A phenylalanine on a short helix, next to a strand whose backbone is available for pairing, marks this site on the target, a 4-hydroxybenzoyl-CoA thioesterase from Planctomycetota. The binder is a 77-residue minibinder. Nothing here comes from experiment: every structure and outcome is predicted.

Target sequence: MAFIARRRVEFAQTDMAGIVHFANFYRWMEEAEHDFFRAHGLKIMERQAHGPYIGWPRVSCSCHYEAPARHEDEIEIRVSVERVGFKSVSFLHEIYCGERRLAHGRMKIACCLCHHDGTLVSIEIPPEYRAAFESVALPKA

Starting binder: GRRYTHSEAVEYAEEEVRPYAEEGEYRYSWEAVREGDRLLLELELRFEAAGKTYVLDLEILFEGDRPYQRRRLTRVS

Predicted structure:
């Protein structure tokens, strides 16, 4: 039940050997999270004229590289949720080219009220966001 | 002090290990965790050179104006 984002490897993302620079895996995972929010009609950052807004600062991220991606490869970033916490959510990203997994990584973000003076206060995940995360949550063991 | 983003930390780590990760066989894993105004990135890179296998362990603390790092290179075969 994972959410699927798709990308084509562009020339600018590769080194002289035609292999993708590893920072691009981080970028793809982050973009896939944004795609997931968009697909559920949710905003990862909501600008408001008055009062605080909801934001999702990143707490941690990780990546395990397993195989290269090359220029012109068509990849899938498969997004699922390992855990929906009270104020945070942990995503699992699996990056494939066809049936070959290239990498997997984890991203943790936290729900915050963001004040216009720059202060952030963590809050409980609102119900509409929680429902979206649960729709792609992995089964418990 | 300055507050580094996860994106900045990952890009910095890439530049630090790029010579080991170009051409040939390599694998890596890394994790970056924010603790207040500090960001800690830990990376393990396994690569081959001259018919031997090495592991580079890199720890980078992003705090203040300049990252601080420790590294260890180990031959595993």
């Amino acid at each position: 039940m994972a959410f699927i984002a798709r990308r084509r490897v562009e020339f600018a993302q590769t080194d002289m050997a035609g292999i993708v620079h590893f920072a691009n895996f981080y970028r793809w995972m982050e973009e896939a999270e944004h795609d997931f929010f968009r697909a559920h009609g949710l905003k990862i950052m909501e600008r408001q004229a008055h009062g605080p807004y909801i934001g999702w600062p990143r707490v941690s991220c990780s990546c395990h590289y397993e195989a290269p991606a090359r220029h012109e490869d068509e990849i899938e970033i498969r997004v699922s949720v390992e855990r929906v916490g009270f104020k945070s959510v942990s995503f699992l990203h699996e990056i494939y080219c066809g049936e070959r997994r290239l990498a997997h990584g984890r991203m943790k973000i936290a729900c915050c009220l963001c004040h216009h003076d720059g202060t952030l206060v963590s809050i409980e995940i609102p119900p509409e966001y929680r429902a979206a995360f649960e729709s792609v949550a992995l089964p418990k063991a | 002090g300055r507050r580094y983003t996860h994106s900045e930390a990952v890009e910095y780590a890439e530049e630090e290990v790029r010579p080991y990760a170009e051409e040939g066989e390599y694998r890596y894993s890394w994790e970056a965790v924010r603790e207040g105004d500090r960001l800690l990135l830990e990376l393990e890179l396994r690569f081959e050179a001259a018919g031997k296998t090495y592991v580079l362990d890199l720890e980078i603390l992003f705090e203040g104006d300049r990252p601080y790092q420790r590294r260890r290179l180990t031959r595993v075969s």

That phenylalanine is target F22. The binder's first helix lies across it and neighboring target residues H21, A23, Y26 and R27, while the binder's first strand pairs with the target strand running from V59 to Y65. Both chains have a tyrosine at position 26. Each design edits the baseline, meaning the best binder so far, and is compared with it.

Y26V, in the binder's first strand, is predicted to be harmful. The tyrosine rests against target Y65, whereas valine only grazes it, probably because the short side chain lacks the reach. The tyrosine stays.

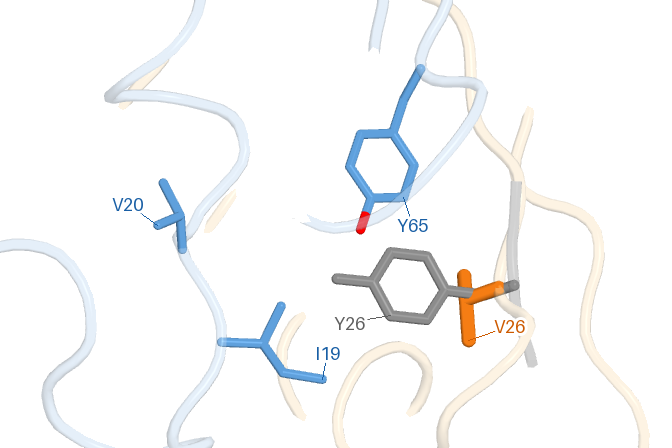
Binder edit Y26V near target I19, V20 and Y65, with the old side chain gray, the new one orange and target residues blue. The close-ups each come from a single predicted structure, whose polar contacts are dashed; a bond that most other predictions lack is treated as absent in the text.

V33R, farther along that strand, is strongly disfavored by the calculation and is dropped. Valine sits against target S60, between binder A32 and R34, which hydrogen-bond to the target backbone. With arginine, the binder cannot be placed reliably. A long, charged side chain may fit poorly beside the paired strands, but no dependable structure confirms this.

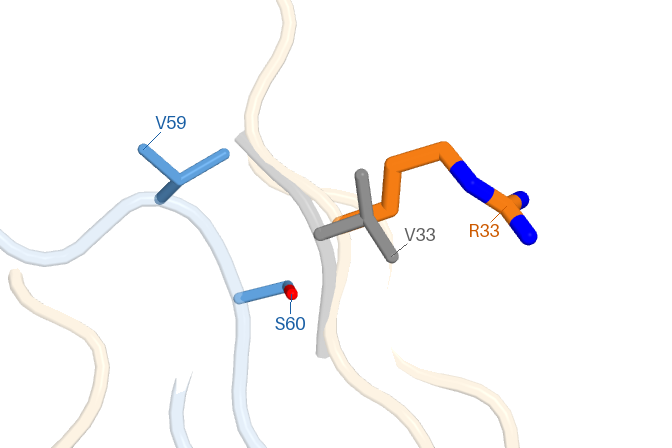
Binder edit V33R, laid onto the baseline pose, with target V59 and S60.

The loop edit E23Y is predicted to be harmless, with no clear gain. The glutamate has no lasting partner on the target, while tyrosine reaches target M16 and A17, and binder E14 adds a hydrogen bond to the backbone of target A23. Extra contact does not necessarily improve a design, and the baseline is unchanged.

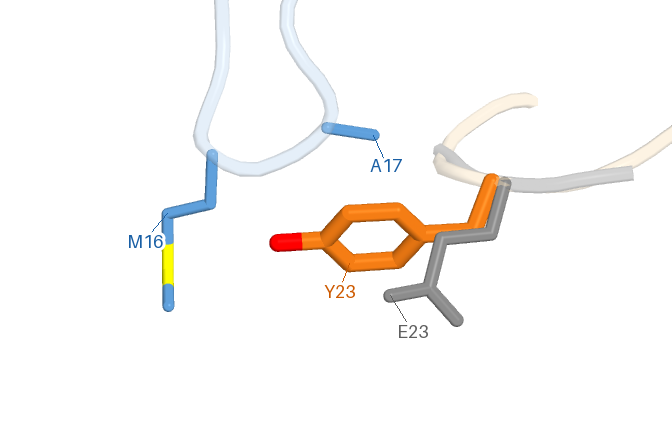
Binder edit E23Y with target M16 and A17.

With H6K in its first helix, the binder is less likely to bind, by the model. Histidine nestles among target Y26, R58, S60 and C61, touching both the helix and the strand. Lysine keeps no consistent contact, and the binder adopts a different pose. A compact ring seems to suit this niche better than a flexible cation, so histidine remains.

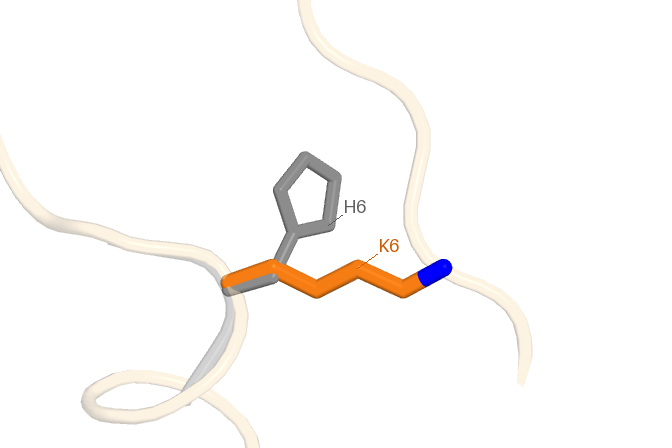
Binder edit H6K, with the old binder laid onto the new pose and no target residue near enough to draw.

H6R is also inferior by the score and is set aside. Arginine likewise loses the histidine's contacts, and the pose again changes. Both replacements are long and positively charged, so poor shape or repulsion from target R58 could be responsible. These designs do not distinguish the two.

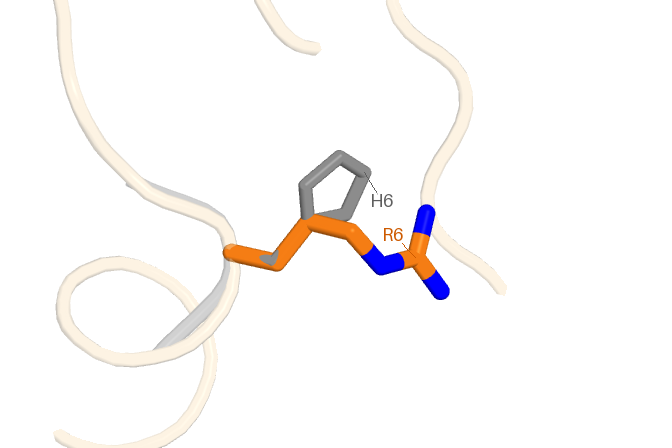
Binder edit H6R, with the old binder overlaid on the new pose and no target residue within drawing range.

The calculation disfavors Y26W in the binder. Tryptophan leans on target F22 in place of target Y65. Since valine also loosens the contact with target Y65, the likely lesson is that tyrosine fits this neighbor in a way that neither a small side chain nor a larger ring reproduces. The edit is not kept.

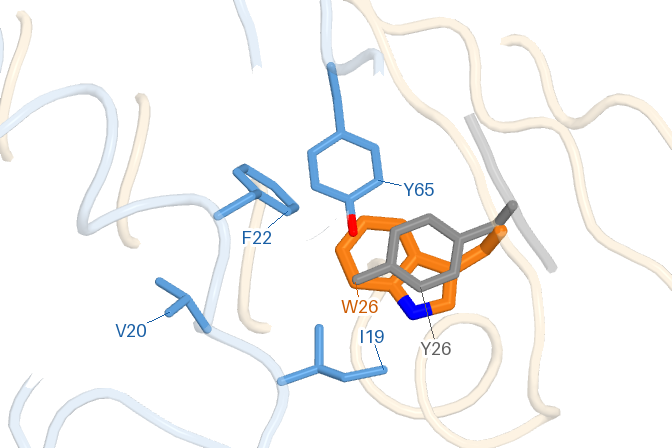
Binder edit Y26W with target I19, V20, F22 and Y65.

E22S, in the binder's first helix, is predicted to be tolerated, finishing about level with the baseline. Glutamate only brushes target D15, and serine has no persistent contact, so little appears to be at stake. The hydrogen bond from binder E14 to the backbone of target A23 appears again, still without evident benefit. The baseline stands.

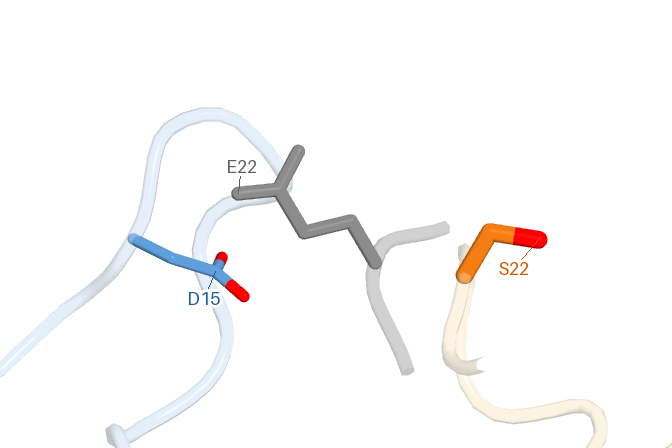
Binder edit E22S with target D15.

Y28P is predicted to be severely damaging. Binder Y28 lies against target F22 and Y65 and forms a backbone hydrogen bond with the latter. Proline removes the aromatic ring, has no amide hydrogen to donate and tends to distort strands. Any of these could explain why the model finds no trustworthy arrangement for this design, which is discarded.

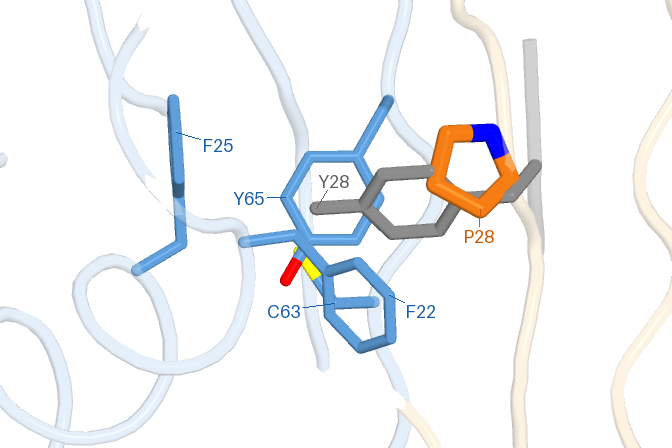
Binder edit Y28P with target F22, F25, C63 and Y65.

E14P makes the binder far less likely to bind, by the model, and is rejected. The glutamate contacts target H21 and F22 and hydrogen-bonds to the backbone of the latter. With proline, the placement of the binder becomes uncertain, plausibly because it disrupts the helix that covers this patch.

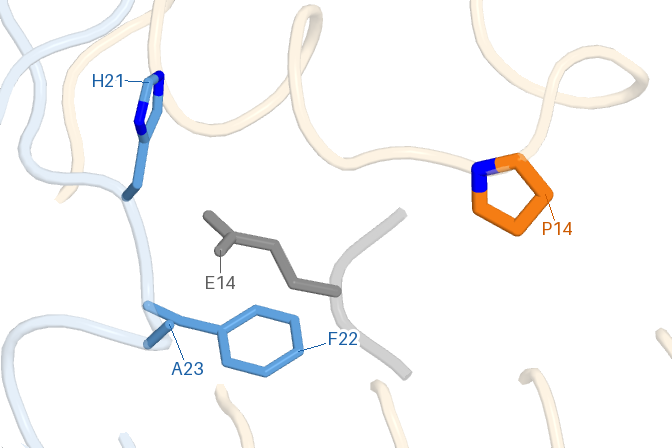
Binder edit E14P, laid onto the baseline pose, with target H21, F22 and A23.

E14A is predicted to be helpful and becomes the baseline. Alanine gives up the glutamate's hydrogen bond and its contact with target H21 but still touches target F22, whose backbone now bonds to binder Y28. A small, nonpolar, helix-favoring residue may suit the space beside the ring better than a carboxylate that must shed water. This also suggests that the trouble with E14P lies in proline itself.

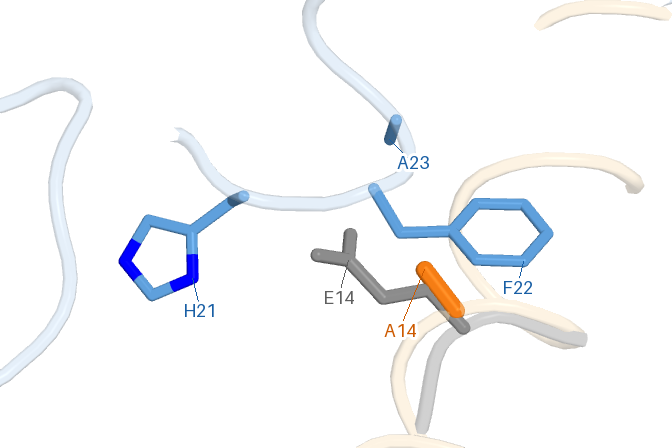
Binder edit E14A with target H21, F22 and A23.

Adding A21L, farther along the same helix, is favored by the calculation. Alanine makes no regular contact, while leucine just reaches target F22, and the hydrogen bond from binder Y28 to that residue's backbone disappears. Leucine may extend the nonpolar cover around the ring, though so light a touch does not fully explain the gain. The baseline is now E14A+A21L.

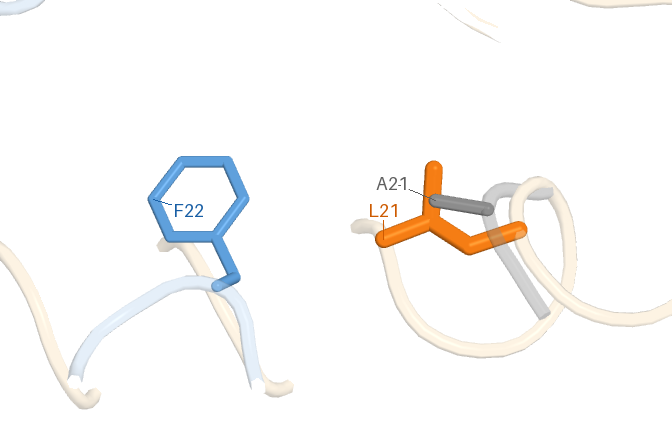
Binder edit A21L with target F22.

Against this baseline, Y28A is inferior by the score. Alanine retains contact with target F22 and the backbone bond to target Y65, but loses the packing against Y65. Nearby, binder L21 settles onto target H21 and F22, and binder Y26 bonds to the backbone of target F22, while binder V10 and E11 part from target F22 and A23, respectively. The rearrangement apparently cannot replace the missing ring, and tyrosine is retained.

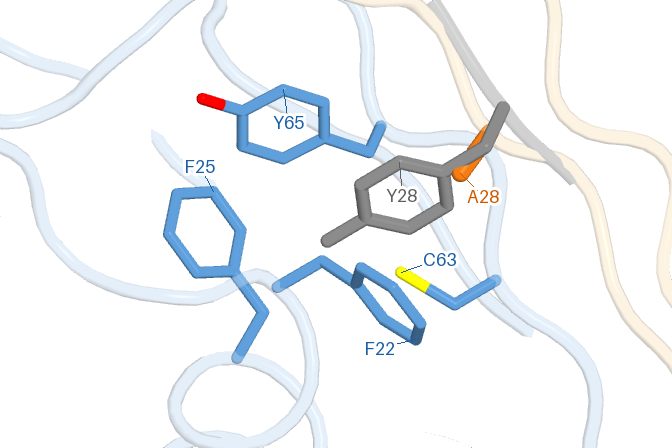
Binder edit Y28A with target F22, F25, C63 and Y65.

E11I is predicted to be roughly neutral and is not adopted. In the baseline, this helix glutamate touches target A23 and forms a salt bridge with target R27, whereas isoleucine merely skims A23. The bridge thus seems to contribute little, as is common for charge pairs exposed to water.

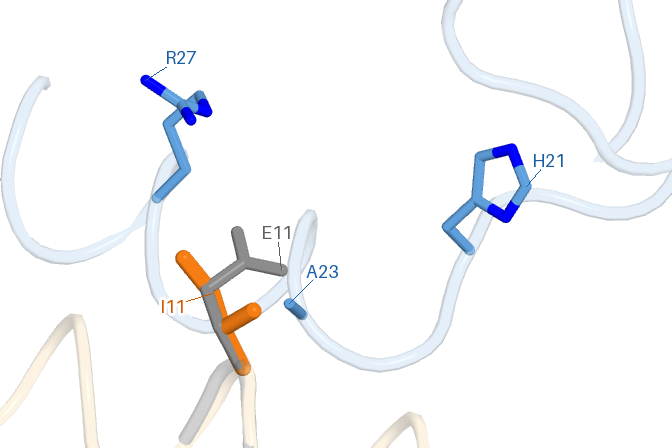
Binder edit E11I with target H21, A23 and R27.

The calculation heavily disfavors V10W. Like valine, tryptophan contacts target F22, A23 and Y26, and it adds a hydrogen bond to the backbone of A23. However, binder W30 and L43, the latter on the second strand, both lose target F22, and binder E11 loses target A23. The bulky ring probably crowds its neighbors off the target, so valine stays.

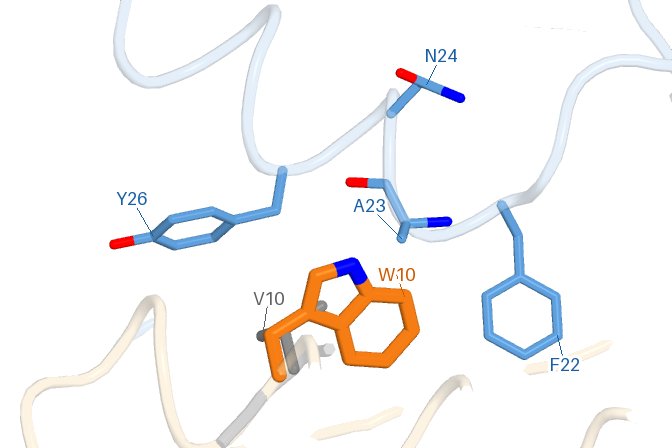
Binder edit V10W with target F22, A23, N24 and Y26.

A32F is predicted to be very harmful. Phenylalanine keeps the alanine's backbone bond to target C61 and adds side-chain contact there, but binder V33 leaves target S60 and binder R34 loses its backbone bond to target V59. The added bulk appears to pry open this end of the strand pairing, and the edit is dropped.

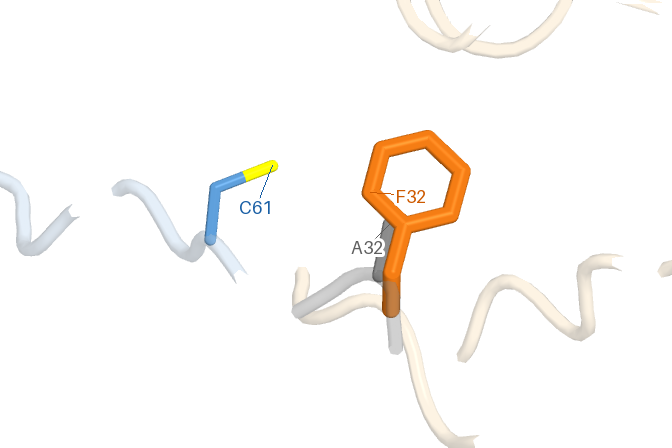
Binder edit A32F with target C61.

Y28I is far inferior by the score and is not carried forward. Isoleucine preserves the tyrosine's contacts with target F22 and Y65, backbone bond included, and binder S29 gains a hydrogen bond to target H64. As with Y28A, binder V10 loses target F22 and binder E11 loses target A23, hinting that tyrosine helps seat the helix. The contacts do not explain why isoleucine costs more than alanine.

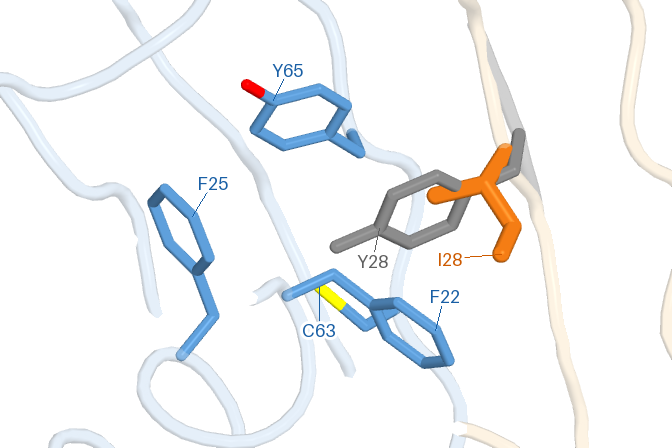
Binder edit Y28I with target F22, F25, C63 and Y65.

The best design overall is E14A+A21L. It is far more likely to bind than the starting binder, by the model, and its interface is predicted with confidence.

Final binder: GRRYTHSEAVEYAAEEVRPYLEEGEYRYSWEAVREGDRLLLELELRFEAAGKTYVLDLEILFEGDRPYQRRRLTRVS

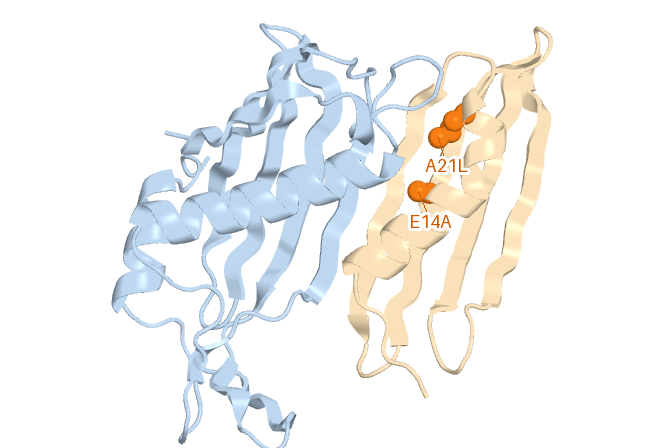
The whole final complex, with the target pale blue, the binder pale orange and the side chains changed by E14A+A21L as orange spheres.

The predictions favor a binder that pairs with the target's strand while surrounding target F22 with well-fitted, mostly nonpolar side chains. Binder Y28, W30, A32 and R34 supply the backbone bonds, to target Y65, C63, C61 and V59, respectively. Along this binder strand, the preferred residues among those tried are tyrosines at 26 and 28 against target Y65, a small alanine at 32 and valine at 33. On the binder helix, they are histidine at 6, a compact valine at 10, alanine at 14 and leucine at 21. Binder V17, W30 and L43 also meet target F22, although no edit tests them, and binder positions 11, 22 and 23 accept the replacements tried without clear gain.

The predictions argue against proline at binder positions 14 and 28, long cations at 6 and 33, large aromatics at 10 and 32, and replacing the tyrosine at 26 or 28. A new contact or hydrogen bond appears to be a poor trade when it disturbs the strand pairing or the cluster around target F22.